The target is a bacterial hypervirulence-associated TUDOR domain-containing protein: MNQYVEWNYGGGTAKGQIKESYKEKVTKTIKGNDVTRNASDDEPAYYIEQEDGDHVLKSESELKDA

The starting binder is an antibody Fv: VH: QVQLVQSGAEVKKPGSSVKVSCKASGGTDSKYYVSWVRQAPGQGLEWMGGIFPIYGTANYAQKFQGRVTITADESTSTAYMELSSLRSEDTAVYYCARDSPGVPQDIFWGQGTLVTVSS VL: DIQMTQSPSSLSASVGDRVTITCRASQSVGKSLNWYQQKPGKAPKLLIYAADDLKSGVPSRFSGSGSGTDFTLTISSLQPEDFATYYCQQIGNLPLTFGQGTKVEIK

Structure prediction before any mutation:
Amino acid sequence: MNQYVEWNYGGGTAKGQIKESYKEKVTKTIKGNDVTRNASDDEPAYYIEQEDGDHVLKSESELKDA
Amino acid sequence: QVQLVQSGAEVKKPGSSVKVSCKASGGTDSKYYVSWVRQAPGQGLEWMGGIFPIYGTANYAQKFQGRVTITADESTSTAYMELSSLRSEDTAVYYCARDSPGVPQDIFWGQGTLVTVSS
Amino acid sequence: DIQMTQSPSSLSASVGDRVTITCRASQSVGKSLNWYQQKPGKAPKLLIYAADDLKSGVPSRFSGSGSGTDFTLTISSLQPEDFATYYCQQIGNLPLTFGQGTKVEIK
């Protein structure tokens, strides 16, 4: 999936590209730490890649369309 | 593991200013955000503002706009909060908190700095 | 600004009780909500991130739920070490805002 999304982070806007989507609980290892989202059909979670190659895991309601 | 060490307690007179430092050790992220949060005796937590040290962009709660200046020195991994025109109601413990981009469970807090404003 | 309102402001409970604390946002914050525990003289300690995700090392008796404007922190079986003040914080919009706190006292 090549959709771009944004989210608020501190006083700015971060952005990235959706690489994976989930409709059930998902855990990803990010910077050596397990990060979890309790995803569902009504609240999907997305694994997102930023321009610098960093990744985040976000619930849909934490995001904005880019 | 990131550790945040804040400067020591201060006693100040009304009308003066205070500058609190928050030095980080550890951590490899450059895009983290540092918040300043205060707590008056017996009261709740109050966000004052924060900064992205890598970008130098600071944000302030409206209540503190014009009285607070938040800065950072990346070369020393230190963030600063300066509050001017101090009043007795500014007596509080001041905390710095640093997040970890992409790892929301990793939020690190300083030990707090008591600032007492009395005549 | 997004106002966060906690309920109740304080409560007393016995060891083993189920404790429920609510947090209401004045406008939607999605799942961008943290729960903290604070003991006297200490910095706040994160319990739950993203509304319902338990931080590693936090006892499983703590749980969170909610999305949008209404959130709940539950302690399924209160322990003596859970005497503390609990805060919600929305992190979706600046300014970041905390609830006013809920003081939990053990009978």

The heavy chain (HC) and light chain (LC) are each numbered sequentially. The HC loops meet the target around Tyr9 to Gly11, Ile30 to Val35, and the acidic pair Asp52 and Asp54. The LC reaches target Asn8, Thr36 to Asn38, Glu43 and Ser61. Every structure and outcome here comes from computation, and nothing has been measured.

## Variant 1

Problem: If the starting design acquires HC T57I, which way does predicted binding move?

Solution: Downward, most likely. Neither threonine nor isoleucine at this CDR-H2 position keeps a steady hold on the target, so contacts don't explain the drop.

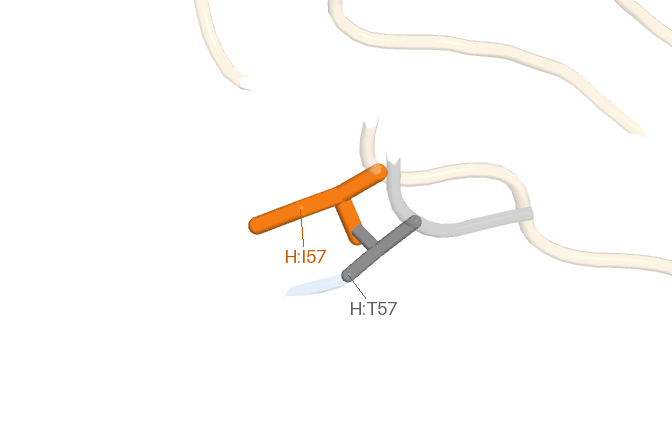
HC T57I, with the old side chain gray and the new one orange; target residues, blue in these close-ups, are too distant to appear. Here and below, any dashes link polar atoms that lie close in one sampled model; the discussion ignores those that don't recur across predictions.

## Variant 2

Problem: Up, down or flat: predicted binding after HC S30R?

Solution: Up, and this becomes the current lead. Neither residue at this CDR-H1 position steadily touches the target, and neighboring HC Lys31 loses its salt bridge to target Asp54. The contacts leave the gain unexplained.

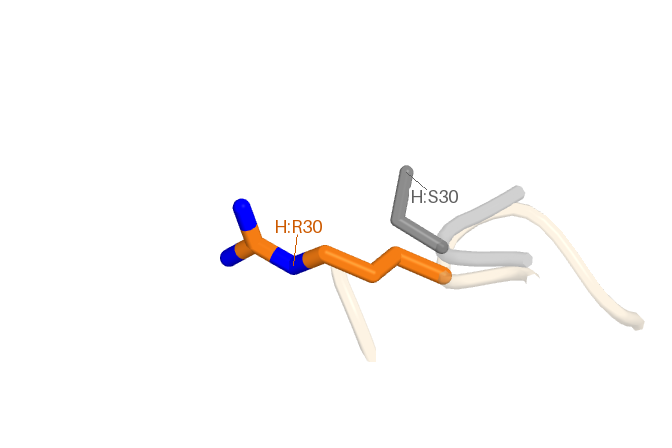
HC S30R, with no target residue near enough to draw.

## Variant 3

Problem: Is the HC D29G, LC L94K variant predicted to bind worse than the current lead?

Solution: Yes, worse. Glycine in CDR-H1 gives up the aspartate's salt bridge to target Lys31. In CDR-L3, leucine lies against target Gly10 and Gly11, while lysine reaches only Gly11. Either loss could contribute.

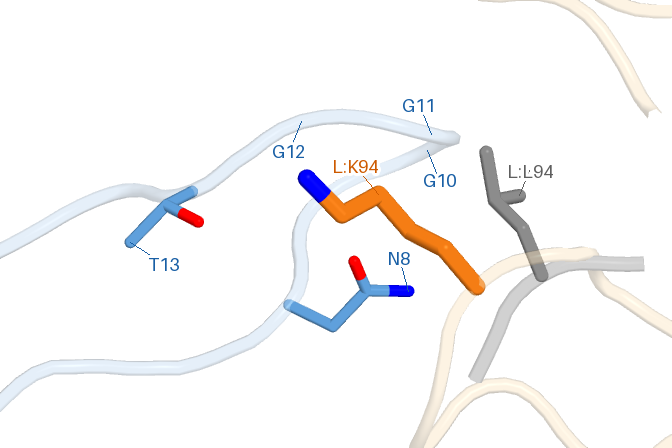
LC L94K beside target Asn8 and Gly10 to Thr13.

## Variant 4

Problem: Do HC Q105N, LC A50Y and LC N93G strengthen predicted binding?

Solution: No, it gets much weaker, and the pose shifts. In CDR-H3, the shorter asparagine loses glutamine's hydrogen bond to the target Asp34 backbone. LC Ala50 rests on target Arg37, whereas tyrosine meets Asn8 and Glu62, perhaps because its ring cannot fit the original spot. LC Gly93 drops a faint contact with target Asn8.

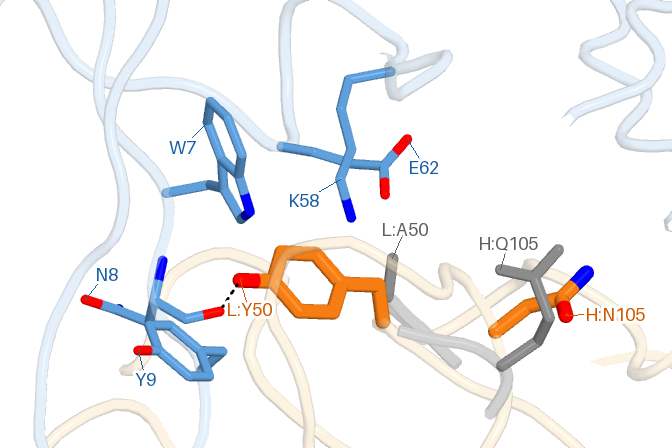
LC A50Y and HC Q105N near target Trp7 to Tyr9, Lys58 and Glu62, with the old binder laid onto the new pose.

## Variant 5

Problem: Suppose the current lead acquires LC D52E. Where does predicted binding go?

Solution: Sharply downward. This CDR-L2 aspartate hydrogen-bonds to target Asn38 through both backbone and side chain. Glutamate still touches Asn38 but loses those bonds, and LC Asp53 loses its own bond to Asn38. The charge is unchanged, so precise geometry probably matters here.

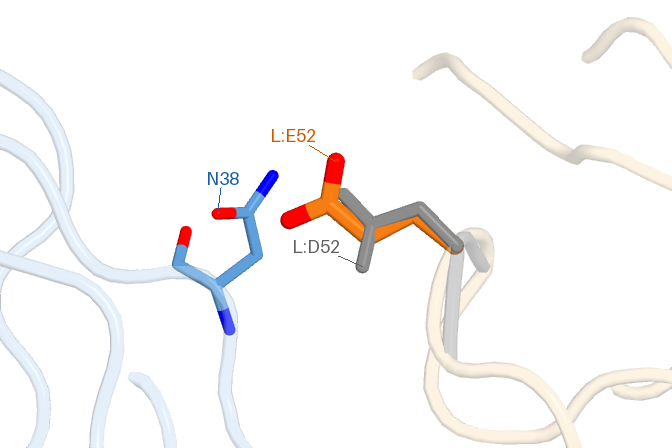
LC D52E beside target Asn38.

## Variant 6

Problem: Up, down or flat: predicted binding after HC F52W and LC D52N?

Solution: Far down, with no reliable pose to inspect. Tryptophan may crowd the place where CDR-H2's phenylalanine covers target Tyr9 to Gly11. Asparagine removes the charge facing target Asn38 and alters the hydrogen bonding available. The two effects can't be separated.

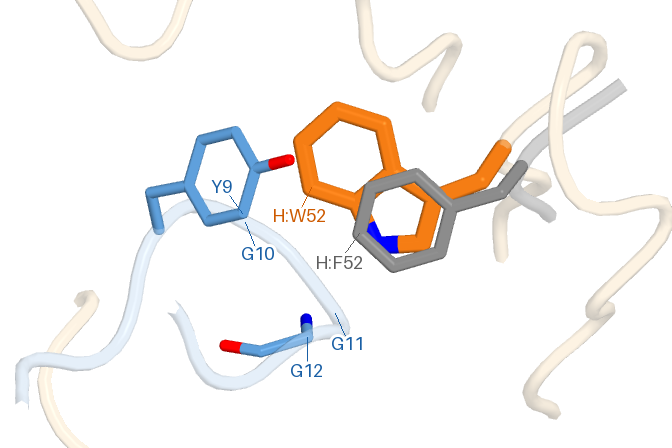
HC F52W beside target Tyr9 to Gly12.

## Variant 7

Problem: Does the LC Y49R variant have worse predicted binding than the current lead?

Solution: Yes, much worse. This framework tyrosine hydrogen-bonds to the target Thr36 backbone, while arginine only grazes Asp34. A rigid ring probably positions that bond in a way a flexible, charged chain cannot.

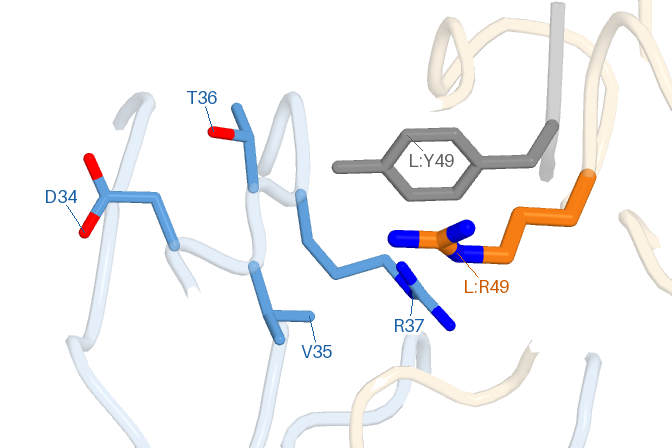
LC Y49R beside target Asp34 to Arg37.

## Variant 8

Problem: Do HC G102L, HC V103I and LC D53V strengthen modelled binding?

Solution: Yes, and all three carry forward. In CDR-H3, glycine only brushes the target, while leucine settles against target Lys31 and Asp54. Isoleucine keeps valine's contacts with target Lys31 and Asn33 but leaves Ile30. LC Val53 stays on target Thr36 and gives up the bond to Asn38. Filling space at HC 102 may help, though no change is isolated.

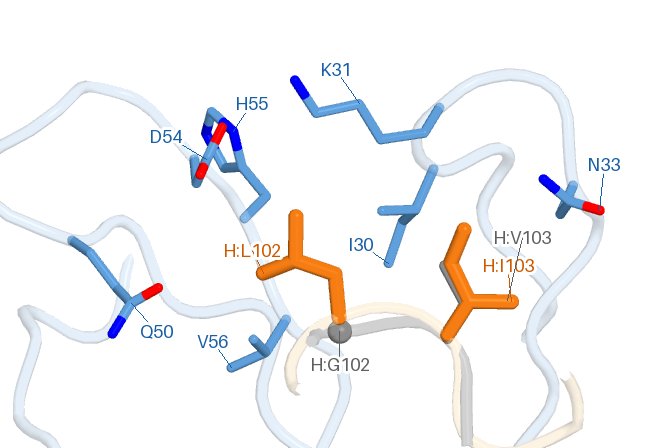
HC V103I and G102L among target Ile30, Lys31, Asn33, Gln50 and Asp54 to Val56.

## Variant 9

Problem: If the current lead takes on HC I103L and HC P104Q, which way does predicted binding move?

Solution: Steeply downward. Leucine trades target Lys31 for Ile30 and Val35, keeping Asn33. Glutamine bonds to target Lys58 but abandons proline's packing on Val35. Losing proline's rigidity or isoleucine's branching may unsettle CDR-H3.

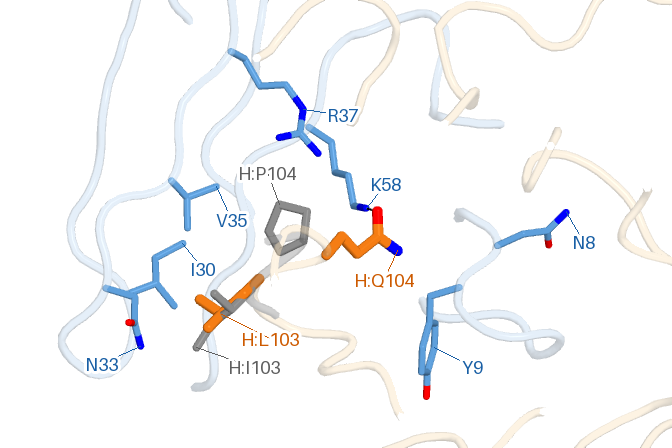
HC I103L and P104Q near target Asn8, Tyr9, Ile30, Asn33, Val35, Arg37 and Lys58.

## Variant 10

Problem: Up, down or flat: expected binding after HC Q105I and LC G30F?

Solution: Down by a lot. Isoleucine has no polar group to bond with the target Asp34 backbone. The CDR-L1 phenylalanine adds packing on target Ser61, but HC Tyr33 and Asp99 lose their bonds to target Tyr9. As in variant 4, glutamine's reach may be missed, though other changes cloud both cases.

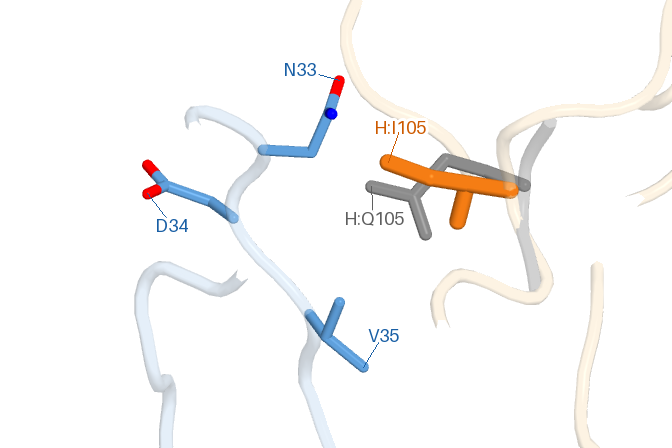
HC Q105I beside target Asn33 to Val35.

## Variant 11

Problem: Is the HC F52Y, HC L102W, LC V53K variant a worse predicted binder than the current lead?

Solution: Yes, far worse, in a shifted pose. Tyrosine adds bonds to the target backbone at Tyr9, Gly10 and Gly12. Tryptophan keeps leucine's partners, adds target Val56 and bonds to Asp54. Lysine leaves target Thr36 for Ser61 and Glu62. Meanwhile HC Tyr33 and Asp99 lose bonds to target Tyr9, so the new contacts may come at the expense of overall fit.

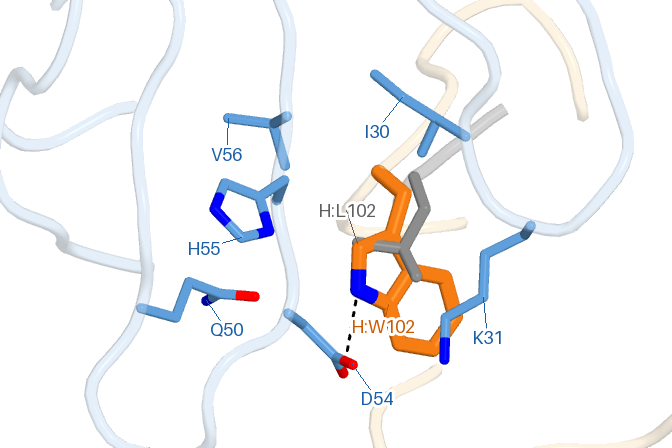
HC L102W among target Ile30, Lys31, Gln50 and Asp54 to Val56.

## Variant 12

Problem: Do HC K31Y, HC S100F and LC V53T strengthen predicted binding?

Solution: No, it weakens greatly, and no dependable pose emerges. Tyrosine cannot replace lysine's salt bridge to target Asp52. Phenylalanine adds bulk where serine skims target Tyr9, and threonine makes the residue on target Thr36 more polar. Any of them could be responsible.

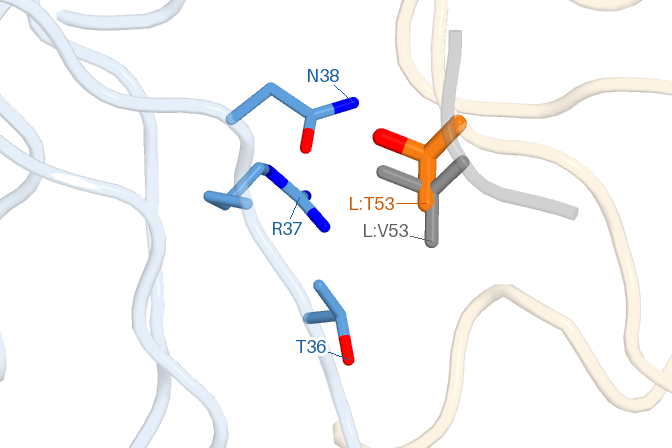
LC V53T beside target Thr36 to Asn38.

## Variant 13

Problem: Give the current lead LC G92N. Which way does predicted binding go?

Solution: Probably nowhere, so the lead stays. This CDR-L3 position bonds to target Asn8 through its backbone, which asparagine does too, and the new side chain adds no contact.

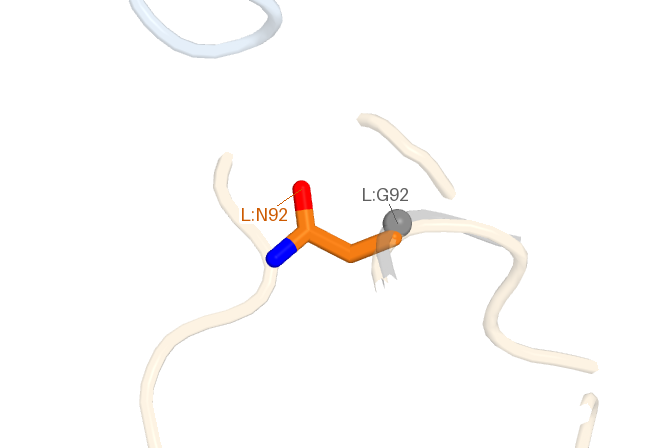
LC G92N, with no target residue close enough to show.

## Variant 14

Problem: Up, down or flat: predicted binding after HC P101M and LC G92W?

Solution: Up, making this the current lead. Proline packs only on target Tyr9, while methionine also reaches Trp7 and Ala14 and gains a backbone bond to Tyr9. Tryptophan keeps the bond to target Asn8 and covers Glu62 and Leu63, and LC Asn93 now bonds to Asn8 too. Both changes plausibly bury more surface while sparing existing bonds, but their shares are unknown.

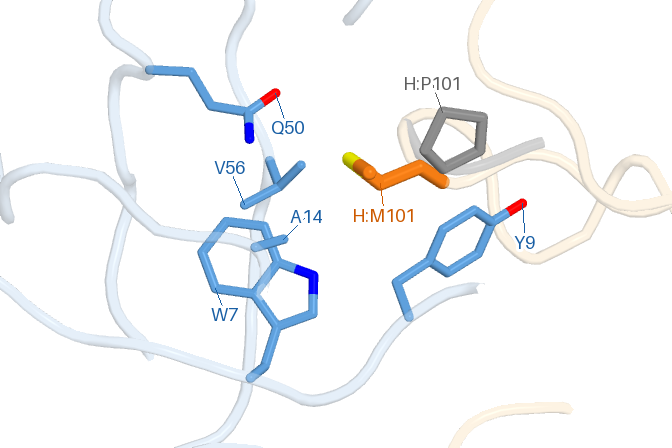
HC P101M among target Trp7, Tyr9, Ala14, Gln50 and Val56.

## Variant 15

Problem: Is the HC Y33H, HC Y55D variant expected to bind worse than the current lead?

Solution: No, they're comparable, and the lead stands. In CDR-H1, histidine preserves tyrosine's backbone bond to target Tyr9 and its packing on Tyr9 and Gly10. In CDR-H2, aspartate gives up contacts with target Gly10, Gly12 and Thr13, which therefore look dispensable in this pairing.

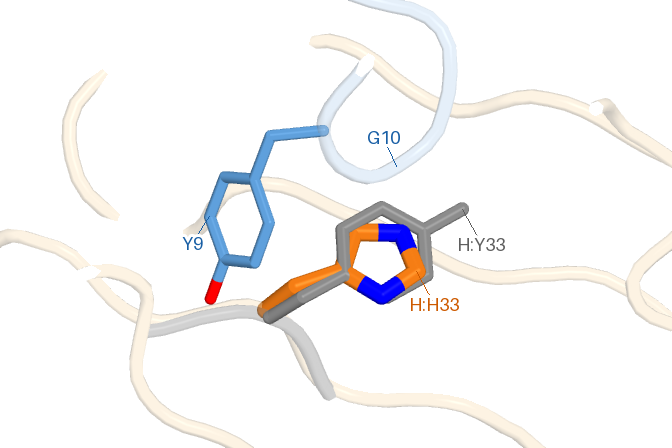
HC Y33H beside target Tyr9 and Gly10.

## Variant 16

Problem: Do HC Y33F and HC F52L strengthen predicted binding?

Solution: No, it stays about the same, and neither is kept. Both residues still cover target Tyr9 and Gly10, and the backbone bond from HC 33 survives. Apparently HC 33 needs no hydroxyl and HC 52 needs no ring.

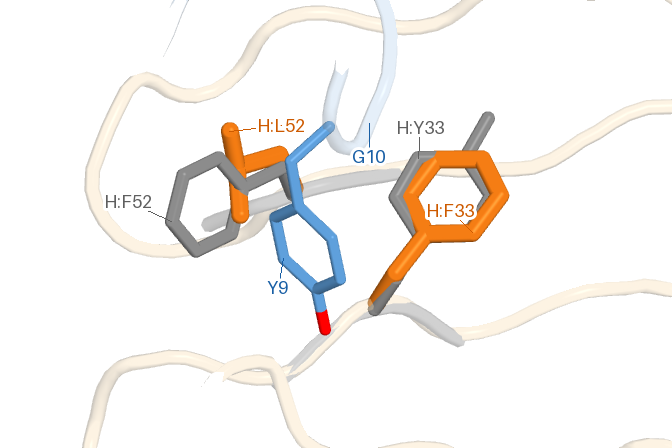
HC Y33F and F52L beside target Tyr9 and Gly10.

## Variant 17

Problem: If the current lead acquires HC K31R and LC D52H, which way does predicted binding move?

Solution: Far downward, with no trustworthy pose. In the lead, HC Lys31 bonds to target Gln50 and forms salt bridges with target Asp52 and Asp54. Arginine keeps the charge but changes the shape. Histidine may disrupt the bonds to target Asn38, as glutamate does, so arginine's own effect is unknown.

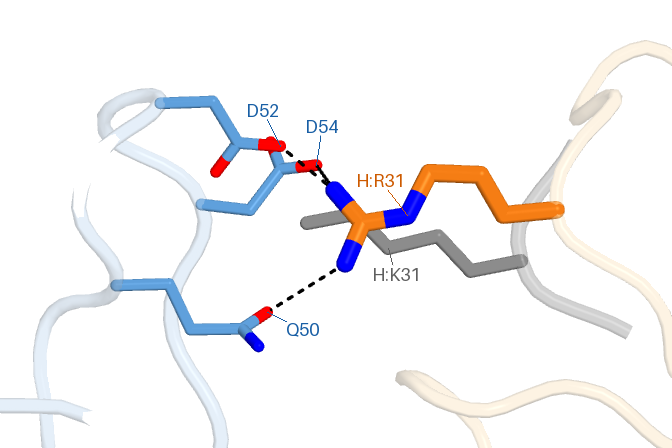
HC K31R beside target Gln50, Asp52 and Asp54.

## What the predictions favor

The best design is variant 14, carrying HC S30R, P101M, G102L and V103I with LC D53V and G92W. Its modelled interface is confident, and it is predicted to bind far better than the start.

Its sequence is: VH: QVQLVQSGAEVKKPGSSVKVSCKASGGTDRKYYVSWVRQAPGQGLEWMGGIFPIYGTANYAQKFQGRVTITADESTSTAYMELSSLRSEDTAVYYCARDSMLIPQDIFWGQGTLVTVSS VL: DIQMTQSPSSLSASVGDRVTITCRASQSVGKSLNWYQQKPGKAPKLLIYAADVLKSGVPSRFSGSGSGTDFTLTISSLQPEDFATYYCQQIWNLPLTFGQGTKVEIK

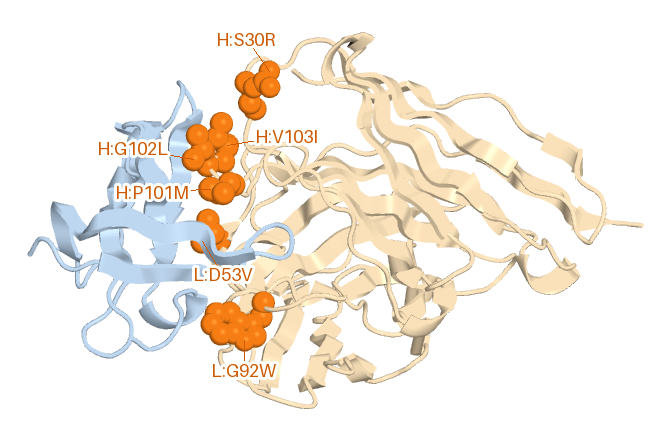
The final complex, with the target pale blue, the binder pale orange and changed side chains as orange spheres.

The predictions favor nonpolar packing along CDR-H3: Met101 against target Trp7, Tyr9 and Ala14, Leu102 and Ile103 around target Lys31, and Pro104 on target Val35. They also favor LC Trp92 over target Glu62 and Leu63, though all these gains come from grouped changes. HC Arg30 helps for no visible reason.

The polar anchors appear more exacting. The clearest are LC Asp52 at target Asn38 and LC Tyr49 at the Thr36 backbone, where single changes are very costly. With less certainty, the models favor HC Lys31 at the acidic pair, HC Gln105 at the Asp34 backbone, and intact bonds from HC 33 and Asp99 to target Tyr9.

HC 33 accepts several rings, and HC 52 accepts phenylalanine or leucine. The predictions argue against lengthening LC Asp52 or replacing LC Tyr49 with arginine, and suggest caution with larger rings at HC 52 or bulk at LC 50. Above all, they disfavor new contacts that come at the cost of the established pose.